# Molecular recognition of YabP by a minibinder

The target is the sporulation protein YabP from Clostridia.

Target sequence: MVEKEHSVLVERREKLTIKGGVLKVHSFDDSKIILETKLGFMELSGEDIHIEELNLEEGDLSAKGRFDGLKYLEERSLKEKGKGILSKILK

Starting binder sequence: SPEEERRRFTPAEKARLRALLDEHEAETRAANIDRIMEVADQIIAIAARIGSDIVGLLMPNIEHANADPKLRARFLKTVLQGVALFRKQVERN

All structures and binding outcomes here are a model's predictions, not measurements.

## The binder's loop around L57 and its fourth helix

The first candidate carries L57T/A65L. In the starting binder, the initial incumbent, loop residue L57 rests against the target's V25 and L54, while A65 in helix 3 makes no lasting contact. Predicted affinity decreases, and the model cannot place the candidate reliably. Threonine is shorter and more polar than leucine, so it probably covers this hydrophobic patch less well.

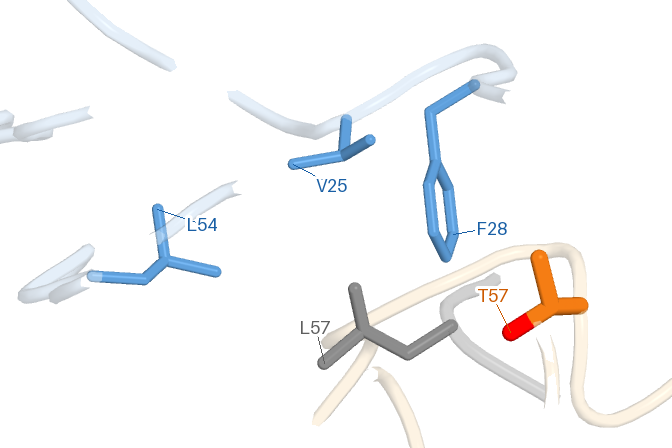
L57T beside target V25, F28 and L54, with the old side chain gray, the new one orange and target residues blue. Each close-up shows one of several predicted models, with close polar atoms joined by dashes; the description keeps to bonds found in a majority of the models.

G56D/L57R alters the same leucine and the neighboring glycine, which grazes the target's F28. Predicted binding is greatly reduced, with no dependable bound arrangement. Both mutations bring charge to a nonpolar surface, where shedding water is likely to be costly.

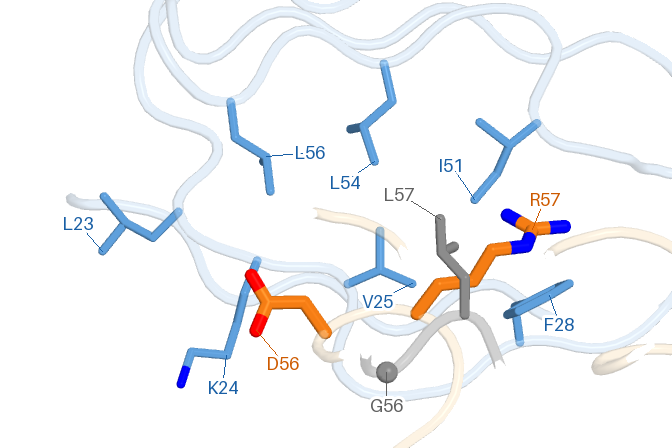
G56D/L57R with target residues including V25, F28 and L54.

D53T/N66M/T78I spans three parts of the binder. Loop residue D53 brushes the target's L23, K24, V25 and L56, N66 in helix 3 has no regular partner, and T78 in helix 4 lies against the target's F28 and D29. The combination is predicted to impair binding, and its placement is uncertain. Removing an acid near the target's K24, or a hydroxyl near its D29, could be responsible.

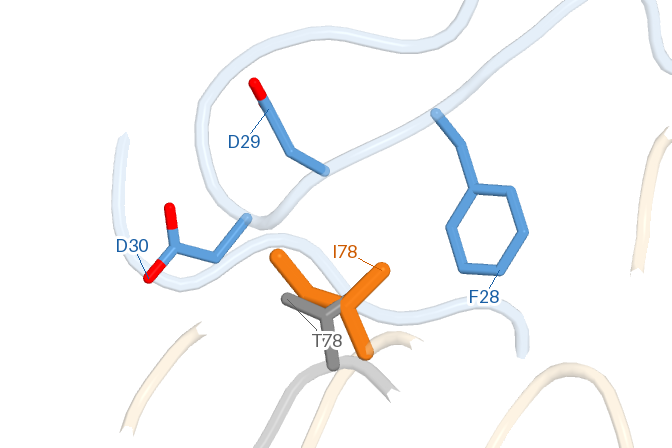
T78I beside target F28, D29 and D30.

L71I/Q81H falls within helix 4, where L71 does not engage the target and Q81 leans on the target's H50. Predicted affinity is much lower, and no convincing complex emerges. Position 81 is the likelier cause, since a rigid imidazole may not reproduce the reach of glutamine's flexible amide.

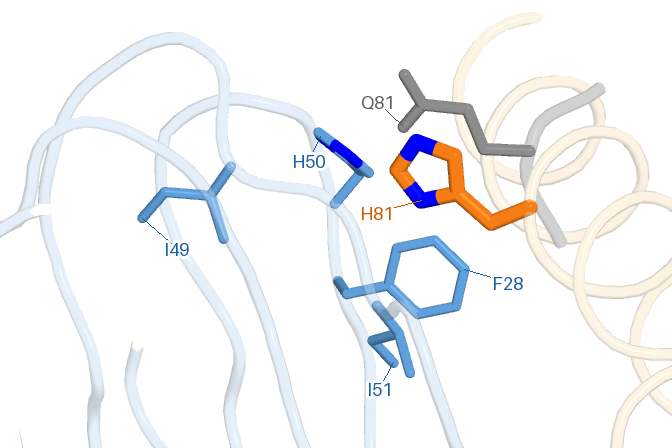
Q81H among target F28, I49, H50 and I51.

I54V/K88L replaces a loop isoleucine that skims the target's L56 and a helix 4 lysine that forms a salt bridge with the target's E53. Predicted binding is reduced, and the bound geometry is unresolved. Leucine cannot pair with a carboxylate, which offers a plausible explanation.

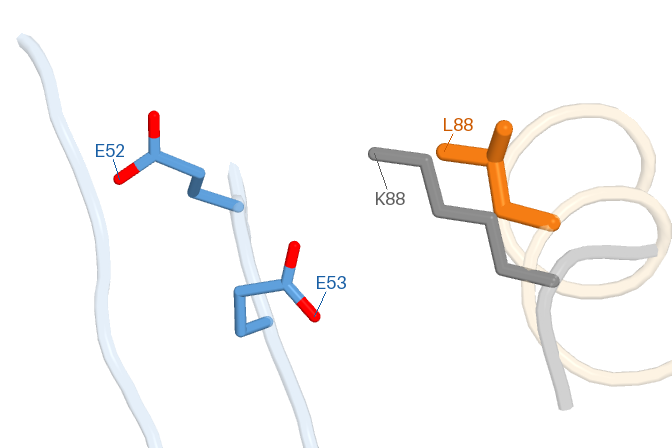
K88L beside target E52 and E53.

In L57F/N66I/R74H, the residues replaced are the leucine on the target's V25 and L54, the unengaged N66, and a helix 4 arginine paired with the target's D30. Predicted affinity decreases sharply, leaving no trustworthy structure to inspect. Phenylalanine may be the wrong shape for the leucine site, and histidine, short and mostly neutral, is probably a poor partner for the aspartate.

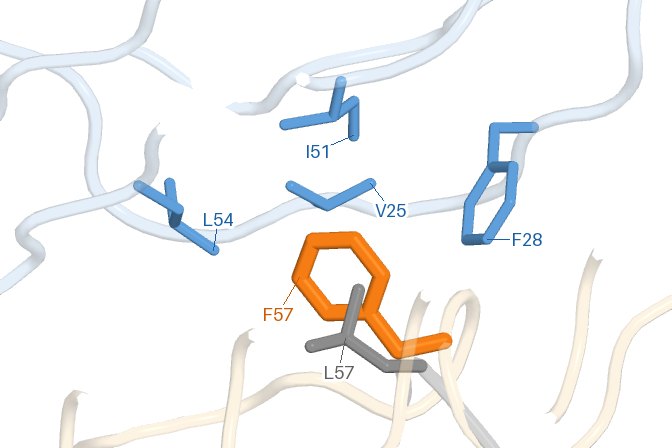
L57F among target V25, F28, I51 and L54.

L57R/G82T changes that leucine together with G82, a helix 4 residue in glancing contact with the target's F28. The pair is predicted to impair binding severely, and the model finds no clear way to seat it. Arginine again seems ill suited to a hydrophobic patch, and threonine may crowd the target's aromatic ring. The starting design remains the incumbent.

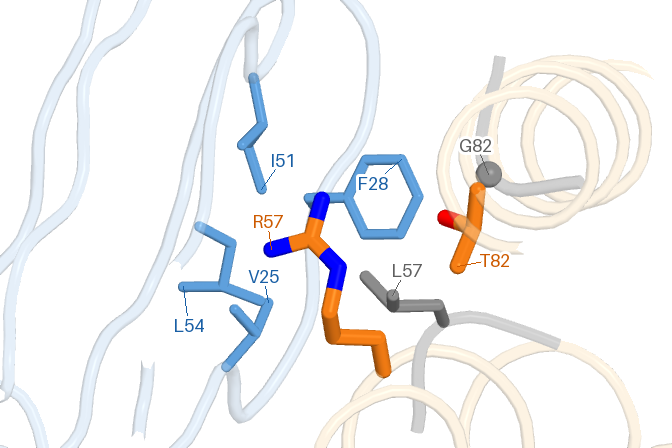
L57R/G82T among target V25, F28, I51 and L54.

## Around the target's F28 and D29

H64W/T78N replaces a helix 3 histidine with no persistent contact and the threonine that sits against the target's F28 and D29. Predicted affinity is much higher, and this candidate becomes the incumbent.

W64 now lies against the target's D29, while N78 keeps the threonine's neighbors. The binder also shifts: its D53 forms a salt bridge with the target's K24, its P60 meets the target's F28, and its N93 hydrogen-bonds to the target's E57. The broad indole may extend the interface while the small amide suits a partly polar site. The gain could come from either mutation, or from the repositioning that accompanies them.

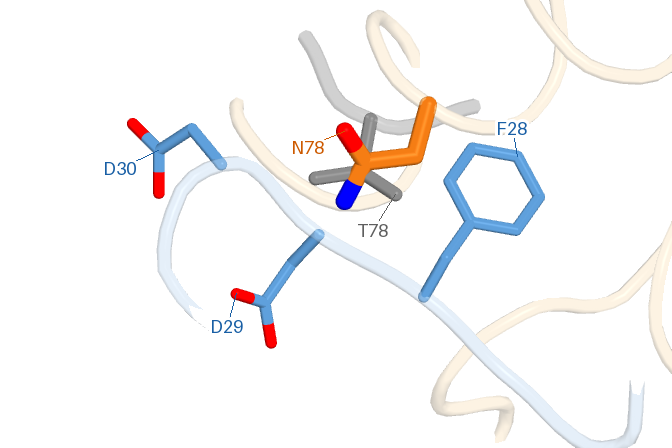
T78N beside target F28, D29 and D30.

V55E/N61G changes two loop residues. V55 has no stable partner, whereas N61 hydrogen-bonds to the target's D29 and to the backbone of its F28. Predicted binding is reduced. E55 finds no partner either, and G61 only brushes the target's S27 and F28. The missing hydrogen bonds or a more flexible loop may account for the decline, though the added charge could also matter.

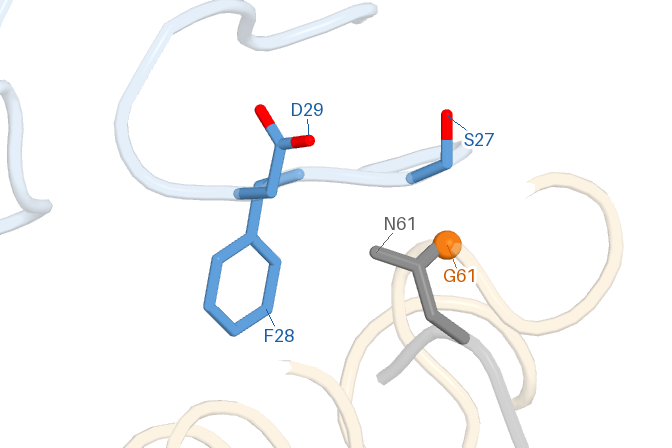
N61G beside target S27, F28 and D29.

## Along the target from I51 to E57

K88M/R92L replaces two basic residues of helix 4. K88 pairs with the target's E53, while R92 hydrogen-bonds to the target's L54 backbone and lies along its N55. Predicted affinity is far lower, and the binder has no well-defined position. Neither new side chain offers a charge or a hydrogen-bond donor, which this acidic stretch appears to need.

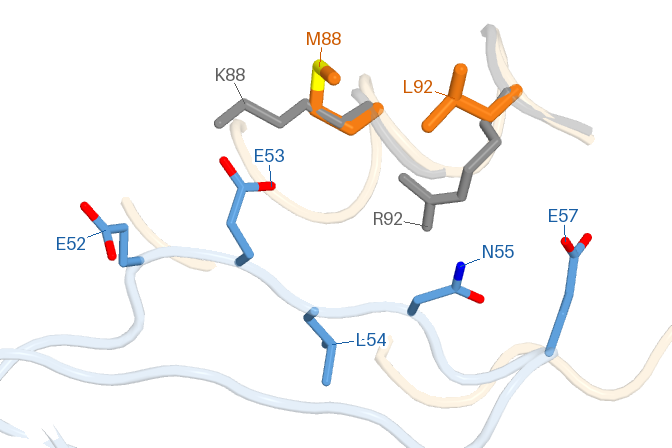
K88M/R92L with target E52, E53, L54, N55 and E57.

A31G/S52Y/I62P involves two loop residues and, at position 62, one in helix 3, none in sustained contact with the target. Predicted affinity increases, and all three mutations are carried forward.

Y52 rests on the target's L56 and hydrogen-bonds to its E57, while G31 and P62 stay unengaged. Tyrosine plausibly helps by offering a ring to the leucine and a polar group to the glutamate, although it is not tested alone. Meanwhile the binder's P60 loses its contact with the target's F28, and its N61 loses the hydrogen bonds to the target's F28 and D29, so those bonds seem dispensable in this setting.

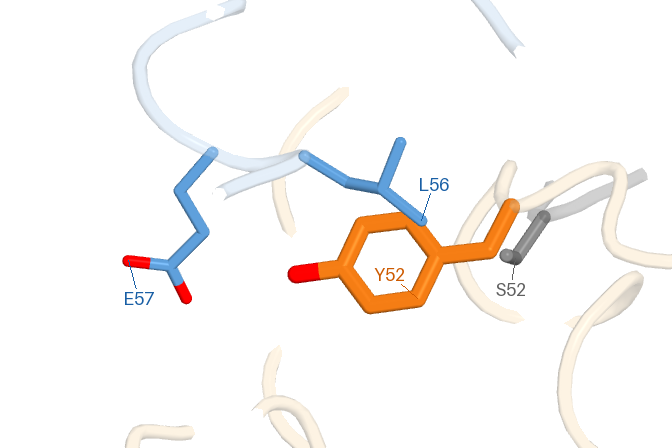
S52Y beside target L56 and E57.

N78Y/L85I returns to helix 4. In the incumbent, N78 touches the target's F28 and D29 and hydrogen-bonds to the F28 backbone, while L85 nestles against the target's I51 and E53. Predicted binding is strongly reduced, and the model settles on no reliable complex. Tyrosine may be too large for the asparagine's place, and β-branched isoleucine may fit less well than leucine.

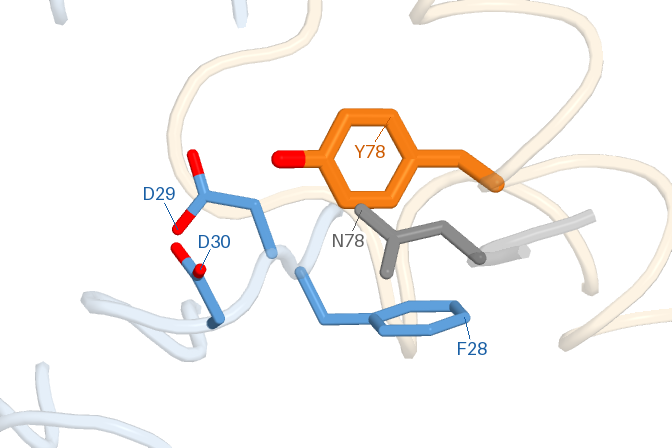
N78Y beside target F28, D29 and D30.

Y52R/D68P exchanges the tyrosine at the target's L56 and E57, along with a loop aspartate that has no regular contact. These mutations are predicted to impair binding. R52 nevertheless touches both target residues and forms a salt bridge with E57, while P68 remains unengaged. The contacts alone do not explain the result; the aromatic ring may be worth more than the ion pair, or proline may strain its loop.

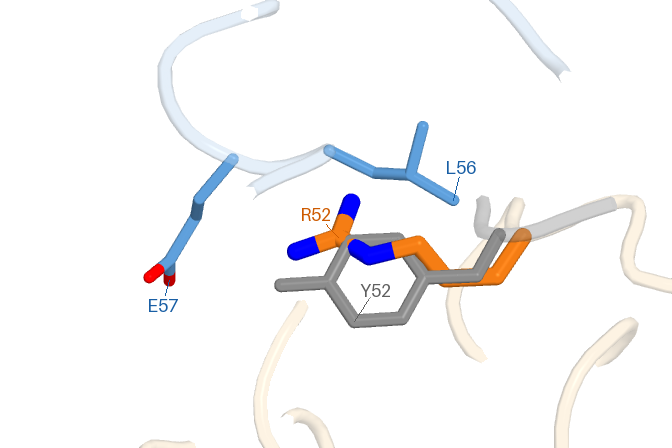
Y52R beside target L56 and E57.

H24Q/K88R alters a helix 1 histidine outside the interface and the lysine paired with the target's E53. Predicted binding is improved, making this candidate the incumbent.

R88 preserves the salt bridge and adds a hydrogen bond to the backbone of the target's E52, while Q24 makes no lasting contact. Elsewhere, the binder's P60 and W64 regain contact with the target's F28 and D29, respectively. Arginine is the likelier contributor, because its guanidinium group can serve a carboxylate and a backbone carbonyl at once.

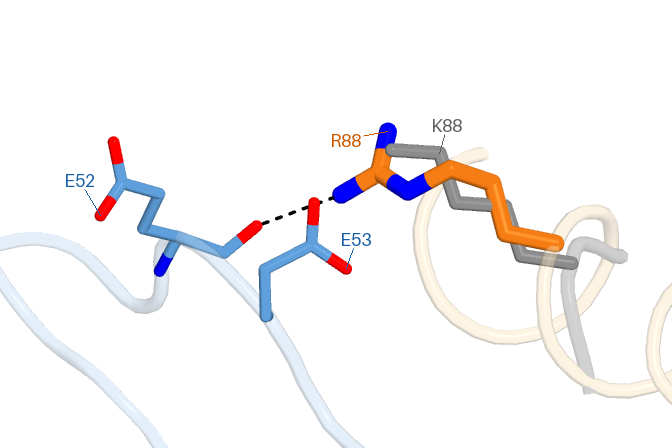
K88R beside target E52 and E53.

D53N/Q89M replaces the loop aspartate paired with the target's K24 and a helix 4 glutamine that lies against the target's N55 and L56, hydrogen-bonding to the L56 backbone. Predicted affinity decreases markedly.

N53 still touches the target's K24 but forms no salt bridge, and M89 meets the target's L54 and L56 without a hydrogen bond. The binder's R88 also loses its salt bridge to the target's E53, and its R92 leaves the target's N55. Although the binder's N78 recovers a hydrogen bond to the target's F28 backbone, the polar losses apparently outweigh it.

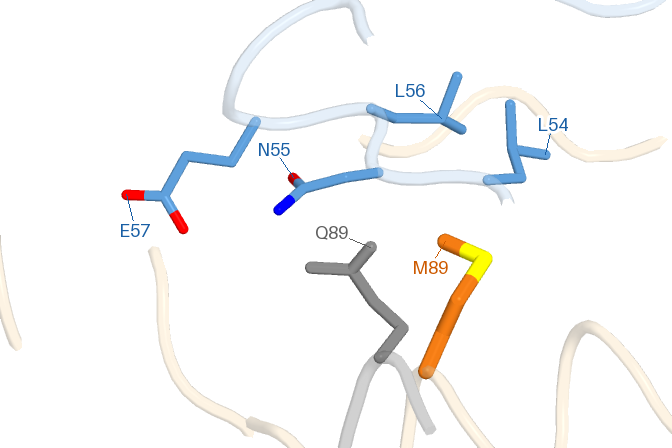
Q89M among target L54, N55, L56 and E57.

## The target's surface at V25, F28 and L54

L57M/Q81N changes the leucine on the target's V25 and L54, and the glutamine that now rests on the target's F28 and hydrogen-bonds to its I51 backbone. Predicted affinity is much lower, with no secure placement. Asparagine, shorter by a methylene, may fail to reach that backbone, and flexible methionine may fill the hydrophobic site less snugly.

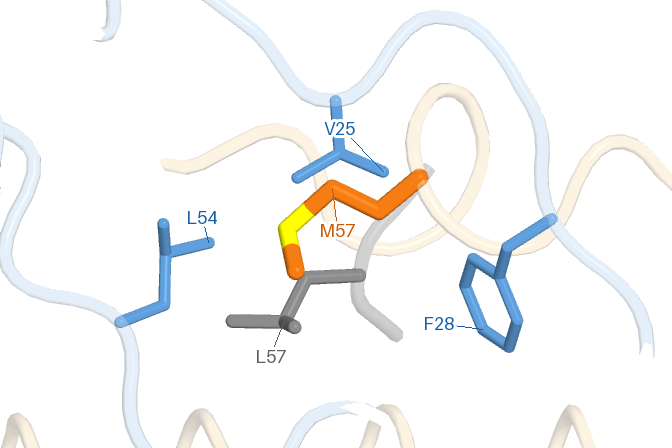
L57M beside target V25, F28 and L54.

R6Y/G56M/N78K replaces an unengaged loop arginine, the glycine that skims the target from V25 to F28, and the asparagine against the target's F28. The set is predicted to impair binding greatly, and its contacts cannot be assigned with confidence. Long side chains at binder positions 56 and 78 probably obstruct a close approach to the target.

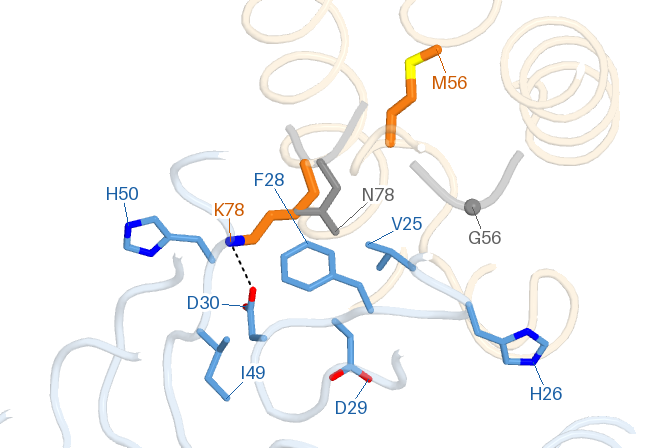
G56M/N78K with target residues including V25, H26, F28, D29 and D30.

## The interface as a whole

The best design carries H24Q/A31G/S52Y/I62P/H64W/T78N/K88R, and its predicted affinity is far higher than that of the starting binder. The model is confident in its interface.

Final binder sequence: SPEEERRRFTPAEKARLRALLDEQEAETRAGNIDRIMEVADQIIAIAARIGYDIVGLLMPNPEWANADPKLRARFLKNVLQGVALFRRQVERN

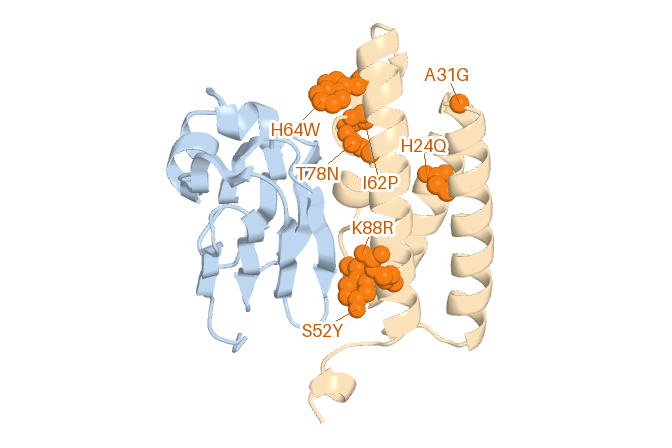
The whole final complex, with the target pale blue, the binder pale orange and side chains that differ from the start as orange spheres.

The predictions favor closely fitted nonpolar contacts surrounded by specific polar ones. Because every candidate combines mutations, preferences at single positions remain inferences. The binder's L57 covers the target's V25 and L54, and its L85 lies on the target's I51 and E53. Every candidate replacing either leucine has lower predicted affinity, even when the substitute is hydrophobic. Near the target's F28, the favored binder has glycines at 56 and 82, a compact asparagine at 78, and a glutamine at 81 long enough to reach the target's I51 backbone. Aromatic side chains at 52 and 64 appear to extend coverage to the target's L56 and D29.

The predictions also favor complementary charges: binder R74 against target D29 and D30, binder R88 and R92 against target E53, and binder D53 against target K24. The binder's R88, R92 and Q89 hydrogen-bond to the target's backbone at E52, L54 and L56, while its N61 and N93 bond to the target's S27 and E57. The changes to avoid, by these predictions, are charge on the hydrophobic patch, bulk at binder positions 56, 78 and 82, and nonpolar replacements for the side chains that supply salt bridges and backbone hydrogen bonds.